# Designing a minibinder against a phage head-tail joining protein

An arginine stands out from a helix of the target, a phage head-tail joining protein from Rhodobacterales. Next to it lie a nonpolar patch of leucine, alanine and valine and the edge of a β-strand. All structures and binding effects described here are computed, not measured.

Target sequence: MSFTIDELRLLKAAYASGVLEVRYDGKVTRYDDGPALLRRIRVVEAELAKEAGQDEPSSLRVTYVGFDRA

Starting binder, 83 residues: SNPKRLAFELSKGNVLRIRAAEREQVAILRRYADEILASGAFSGDEVRAIRVEQGDDAVTITSSTSSELLLRLLDRIAARVRQ

A model of the two together, with the target as the first chain:
């Protein structure tokens, strides 16, 4: 399971405009408020950075790798 | 009140839809798209690759080339909507 840059871009555009309902590739999500959407954006950013930056953020890896990489 | 009950949808096949609860909002979204495409923010080739269609409850924007083009346009529309 992975996120895409397109989905992140879509979520950010929604956040920037106060939009709280987003559909991406058949997946519908509705958010109670802007902070909830922002939290989702940060999760997606972290996952994408982990996937793309396994080359780069691996220099920042710590003992917690097992939480997301089990 | 007049809450912004917009929804953003991006689908396979490079289809972006922006839904709005009111026809007036759909017309405004269409105008934003037209103005942005005429503004010089996109090259002539990019503009030719984009088709904008206004429906009853949504603006549908498609691209013959890529979703990136649609998302660049969406970013600019979203900035206008925030205003």
């Amino acid at each position: 399971m992975s996120f895409t840059i397109d989905e992140l871009r879509l979520l950010k555009a929604a956040y920037a405009s106060g939009v709280l309902e987003v559909r991406y590739d058949g997946k519908v999500t509705r958010y109670d408020d802007g902070p909830a959407l922002l939290r989702r954006i940060r999760v997606v950013e972290a996952e994408l950075a982990k996937e793309a930056g396994q080359d780069e953020p691996s220099s920042l890896r710590v003992t917690y790798v097992g939480f997301d990489r089990a | 009140s007049n809450p912004k009950r917009l929804a953003f949808e991006l689908s396979k096949g490079n289809v972006l839809r922006i839904r709005a609860a009111e026809r007036e909002q759909v017309a405004i979204l269409r105008r934003y798209a037209d103005e942005i495409l005429a503004s010089g923010a996109f090259s002539g080739d990019e503009v030719r690759a984009i088709r904008v269609e206004q429906g009853d409850d949504a603006v549908t924007i498609t691209s013959s080339t890529s979703s990136e083009l649609l998302l660049r346009l969406l970013d600019r529309i979203a900035a206008r909507v925030r205003q």

The arginine is target R9, which forms salt bridges with E68 and D75 on the binder's third helix. The binder's first strand pairs with the target strand through backbone hydrogen bonds to target E21, R23 and D25. Both chains begin with a leucine at position 10.

## Variant 1: A7I + L10M + R76F

Against the starting design, A7I + L10M + R76F is predicted to bind better. On the first strand, I7 keeps alanine's contact with target E21 and also reaches R23, plausibly lying along the nonpolar stems of both. Binder M10 retains the backbone bonds and packing against target Y24 but, in this model, leaves target L10. F76, on the third helix, has no steady target contact, and binder R19 now sits near the like-charged target R23. No single change can take the credit, and all three enter the running best.

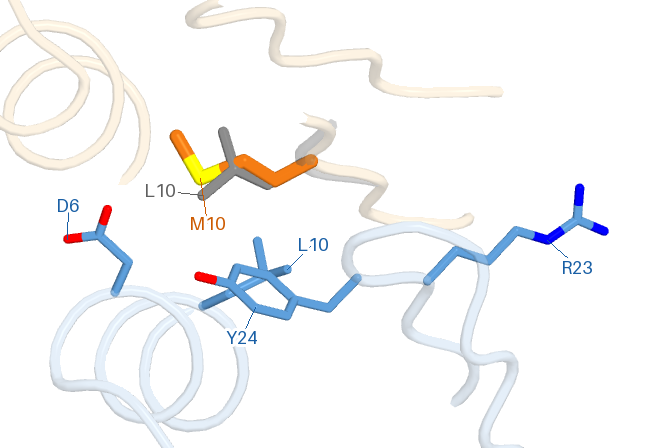
L10M beside target D6, L10, R23 and Y24, with the old side chain gray, the new one orange and target residues blue. These views use one predicted model apiece and draw its polar contacts as dashes; the text goes by what most predictions agree on, which may be fewer bonds.

## Variant 2: E9Y + L71D + D75W

If the binder takes on E9Y + L71D + D75W, its binding is expected to be severely impaired. Strand residue E9 rested on target R23, while on the helix L71 covered target D6, R9 and L10, and D75 paired with R9. The variant cannot be placed reliably. A lost salt bridge and a new negative charge near target D6 are both plausible causes.

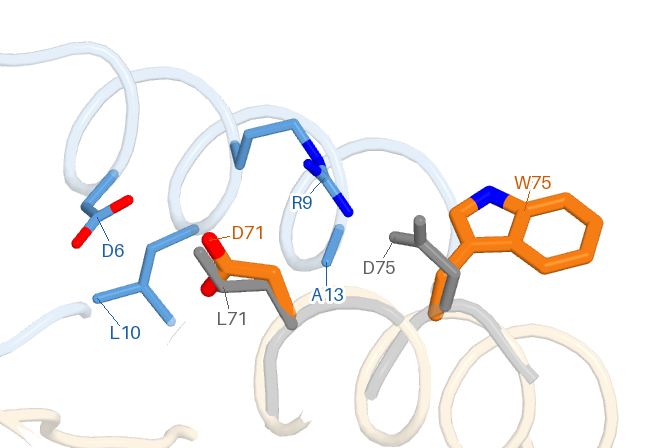
D75W and L71D, overlaid on the earlier pose, with target D6, R9, L10 and A13.

## Variant 3: N2P

The predicted outcome of N2P is an improvement in binding. Neither residue at this binder loop position makes steady contact with the target, so the contacts do not explain the gain. Proline may stiffen the start of the chain. The change is carried forward.

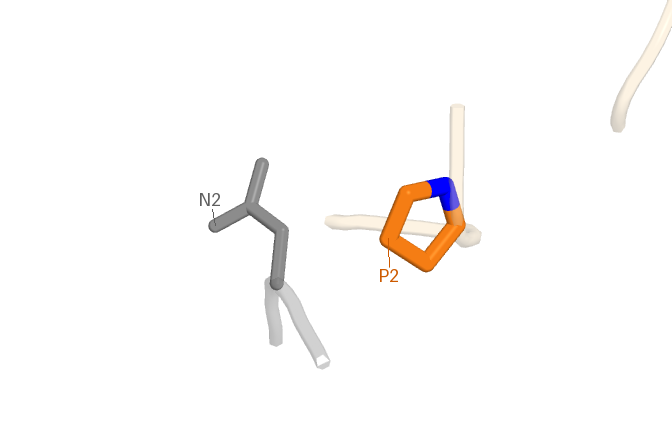
N2P, with the old binder overlaid on the new pose and no target residue close enough to draw.

## Variant 4: L6I + F8I + K12T

Compared with the running best, L6I + F8I + K12T has far worse computed binding. Binder F8 reached from the first strand across target L10, A13, A14 and V19. In the flanking loops, L6 met target V19 and K12 grazed target D25. No dependable complex emerges for the variant. Isoleucine may be too short to replace the ring, though the three effects cannot be separated.

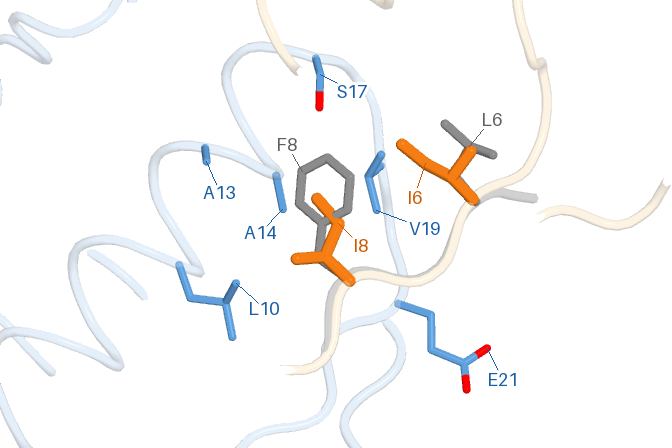
F8I and L6I, overlaid on the earlier pose, with target L10, A13, A14 and V19.

## Variant 5: E68I

With E68I, engagement of the target is expected to suffer greatly. The glutamate on the third helix formed a salt bridge with target R9, which isoleucine cannot do, and the binder's placement becomes uncertain. This single change suggests that the charge pair matters even when binder D75 is still available.

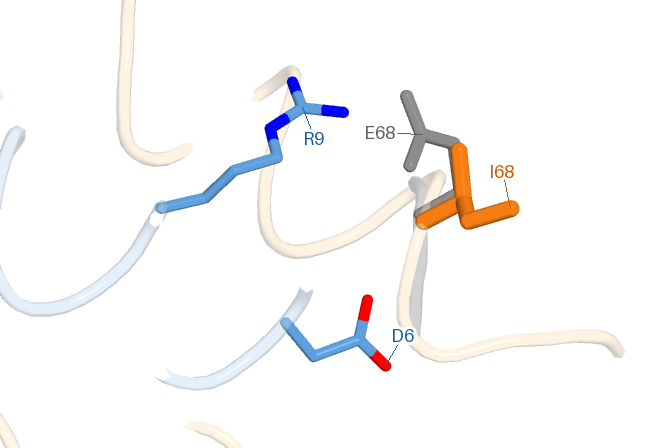
E68I beside target D6 and R9.

## Variant 6: I7W

The outcome of I7W is a large loss in predicted binding. Binder I7 lay against target E21 and R23, and the tryptophan variant yields no trustworthy arrangement. A compact, β-branched side chain favors strand geometry and may fit between these long neighbors better than a bulky indole.

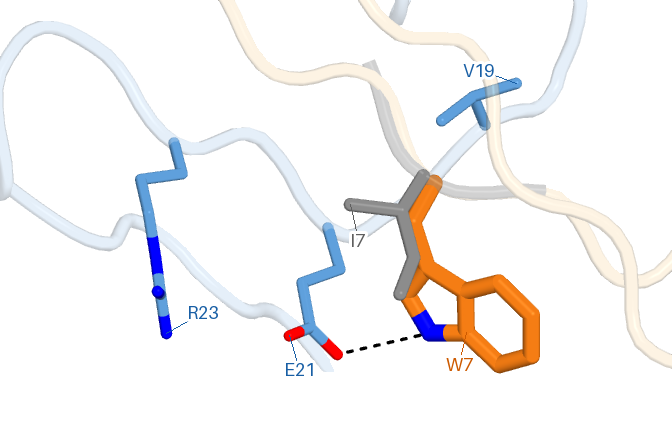
I7W beside target V19, E21 and R23.

## Variant 7: S67L + E68D + L71R

Set against the running best, S67L + E68D + L71R is predicted to bind far worse. On the third helix, S67 hydrogen-bonded to target D6, E68 paired with target R9, and L71 touched both. The new contacts are unresolved, but each change could hurt: leucine lacks the hydroxyl, aspartate shortens the acid's reach, and arginine brings positive charge toward R9.

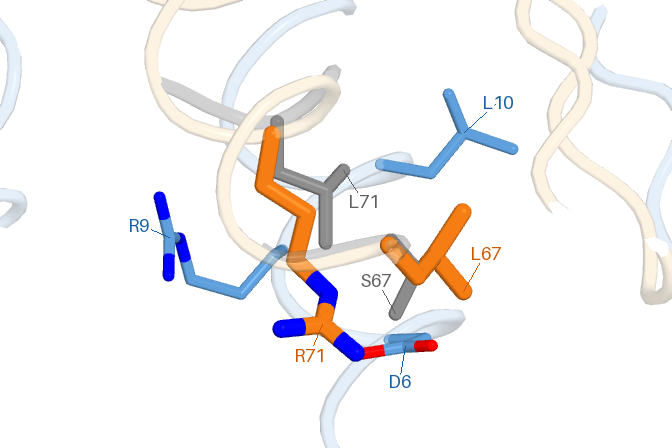
L71R and S67L, overlaid on the earlier pose, with target D6, R9 and L10.

## Variant 8: I7R + M10L + A78L

If the binder adopts I7R + M10L + A78L, its modelled binding falls sharply. Strand residues I7 and M10 lay along target E21, R23 and Y24, and helix residue A78 sat against target A13. With no clear docking for the variant, the causes are conjecture: arginine may repel target R23, and L78 may crowd A13. M10L simply restores the starting residue.

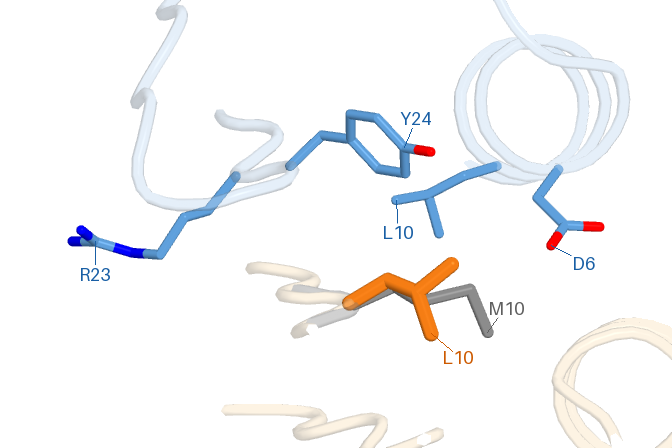
M10L beside target D6, L10, R23 and Y24.

## Variant 9: E9W + A79P + R82F

The computed result of E9W + A79P + R82F is a steep loss of binding. Binder E9 leaned on target R23. Near the end of the third helix, R82 brushed target A16 and S17, while A79 had no steady partner. The variant's position is poorly defined. Proline lacks the amide hydrogen a helix needs and may distort this segment, although either aromatic could also contribute.

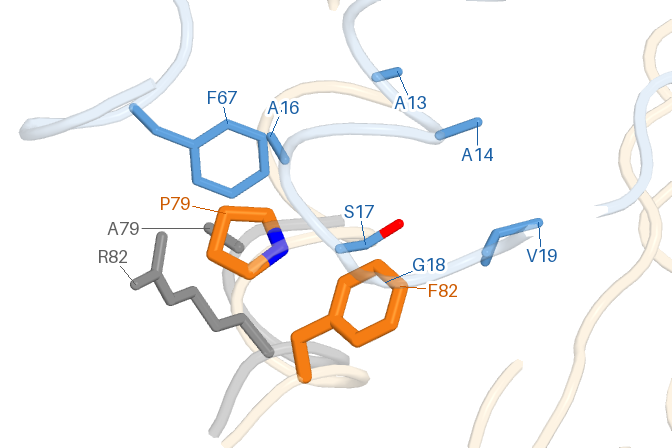
R82F and A79P, overlaid on the earlier pose, with target residues including A13, A16 and S17.

## Variant 10: S67R + E68D + L74M

Next to the running best, S67R + E68D + L74M is judged far worse in predicted binding. The original helix residues met target D6, R9 and A13, respectively, and their replacements cannot be located with confidence. E68D also appears in variant 7, which fits a need for glutamate's length, but neither variant isolates it.

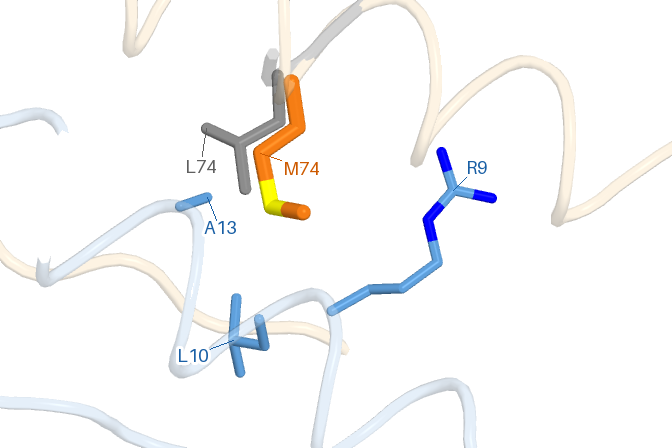
L74M beside target R9, L10 and A13.

## Variant 11: K12Q + A78D

With K12Q + A78D, the binder's hold on the target is expected to weaken greatly. Loop residue K12 only skimmed target D25, whereas helix residue A78 rested on target A13. No reliable complex is found. The cost of burying a charge against a methyl group makes A78D the likelier cause, though it is not tested alone.

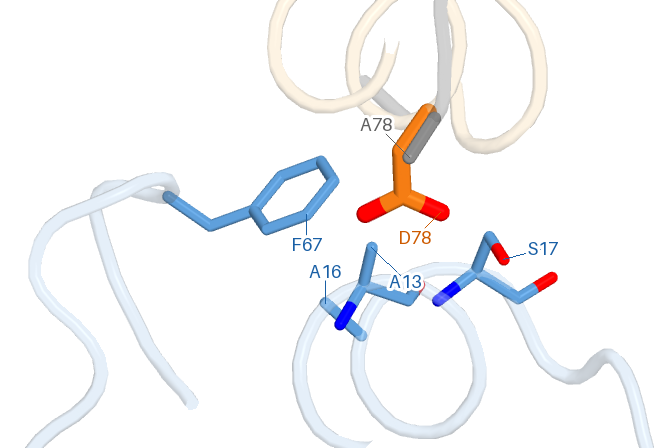
A78D, overlaid on the earlier pose, with target A13, A16, S17 and F67.

## Variant 12: L74W

The outcome of L74W is a large drop in modelled binding. The leucine reached from the third helix to target A13, and with tryptophan the binding mode is uncertain. Both side chains are hydrophobic, so size or shape is the probable problem: the indole may wedge the two helices apart.

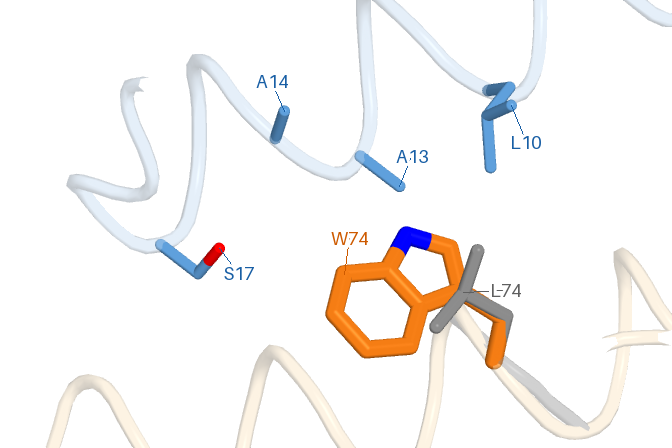
L74W, overlaid on the earlier pose, with target L10, A13, A14 and S17.

## Variant 13: F8L

Weighed against the running best, F8L is predicted to bind far worse. Phenylalanine covered target L10, A13, A14 and V19 while its backbone bonded to target E21 and R23. Leucine could in principle keep those bonds, yet the variant has no convincing placement. Together with variant 4, this suggests that the patch needs the broad, flat ring.

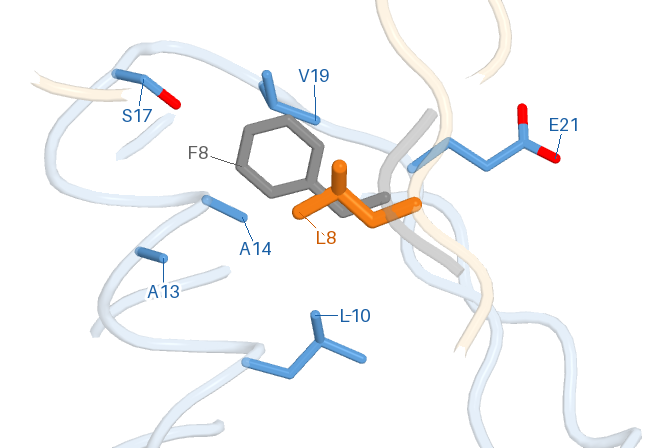
F8L, overlaid on the earlier pose, with target L10, A13, A14 and V19.

## Variant 14: Y32W + V81I

If the binder takes on Y32W + V81I, its binding is expected to be enhanced. Near the end of the third helix, I81 touches target S17 as valine did, and its extra carbon may tighten the fit. Position 32, in the binder's first helix, has no steady target contact before or after. The contacts do not reveal which change helps, and both join the running best.

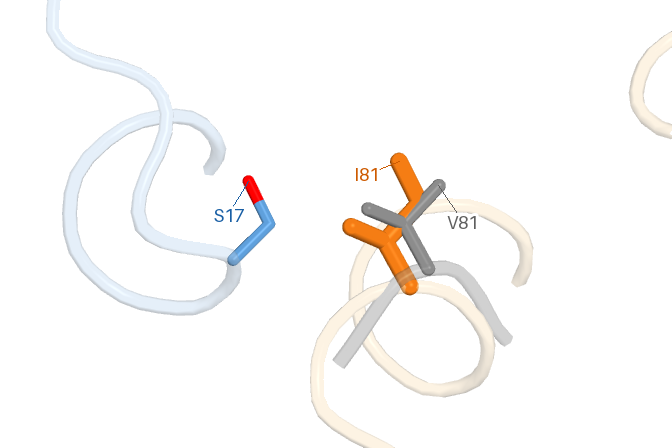
V81I beside target S17.

## Variant 15: I7E

The predicted outcome of I7E is a large loss of binding. Isoleucine lay against target E21 and R23. Glutamate forms a salt bridge with R23 and still touches E21, which puts two negative charges close together. That repulsion, perhaps with glutamate's weaker preference for strands, appears to outweigh the new pairing.

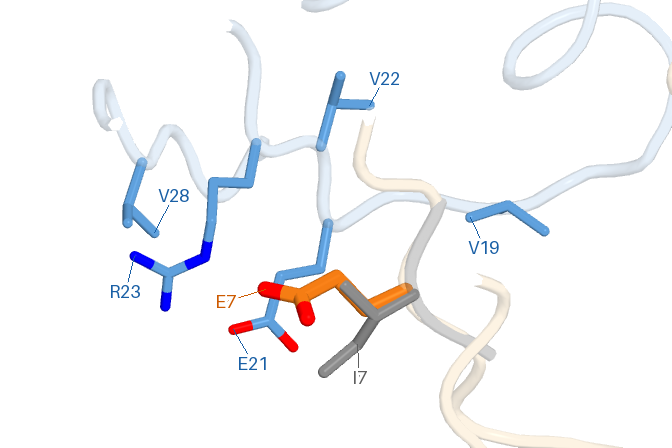
I7E beside target V19, E21, V22, R23 and V28.

## Variant 16: M10W + K12N + S67R

Relative to the running best, M10W + K12N + S67R has far worse computed binding. Before these changes, strand residue M10 contacts target L10 and Y24, loop residue K12 makes a backbone hydrogen bond with target D25, and helix residue S67 bonds to target D6. The new interface cannot be established. Tryptophan may be too bulky, and arginine, as in variant 10, may be too long for serine's place despite the nearby acid.

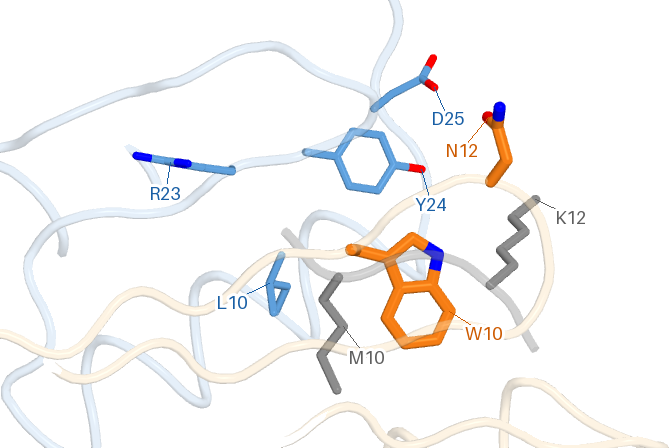
M10W and K12N beside target L10, R23, Y24 and D25.

## The final design

The overall best is variant 14, which carries A7I + L10M + R76F, N2P and Y32W + V81I. It is predicted to bind far better than the starting design, and its interface is modelled with confidence.

Final sequence: SPPKRLIFEMSKGNVLRIRAAEREQVAILRRWADEILASGAFSGDEVRAIRVEQGDDAVTITSSTSSELLLRLLDFIAARIRQ

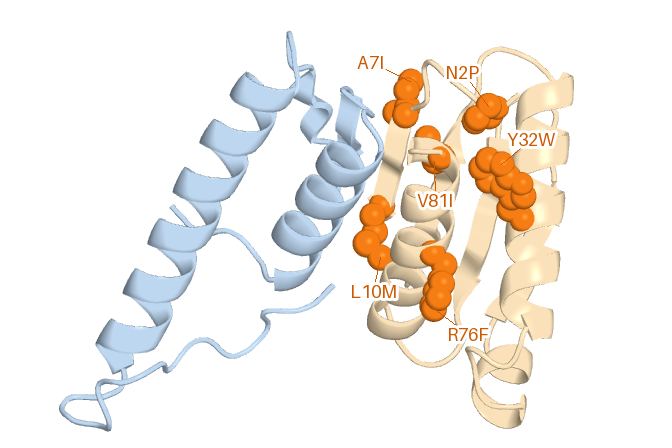
The final complex, with the target pale blue, the binder pale orange and side chains that differ from the start as orange spheres.

## What this target wants from a binder

The predictions favor a binder strand that pairs with the backbone of target E21, R23 and D25. On it, phenylalanine at position 8 covers the nonpolar patch, and leucine is a poor substitute. Position 7 does best with isoleucine, so avoid tryptophan or an acid there. Methionine at position 10 fits against target L10 and Y24, though its own contribution is not isolated.

On the binder's third helix, the predictions favor acids around target R9, most clearly E68, with D75 as its second partner. Leucine at position 74 suits target A13 far better than tryptophan. Evidence from combined changes also supports keeping binder S67 as a small hydrogen-bonding partner for target D6, L71 nonpolar, A78 small and uncharged, and isoleucine at position 81, while avoiding proline within this helix.

Overall, the favored designs preserve the existing polar pairs and make only modest nonpolar changes at the interface. Their larger substitutions lie at positions with no steady target contact.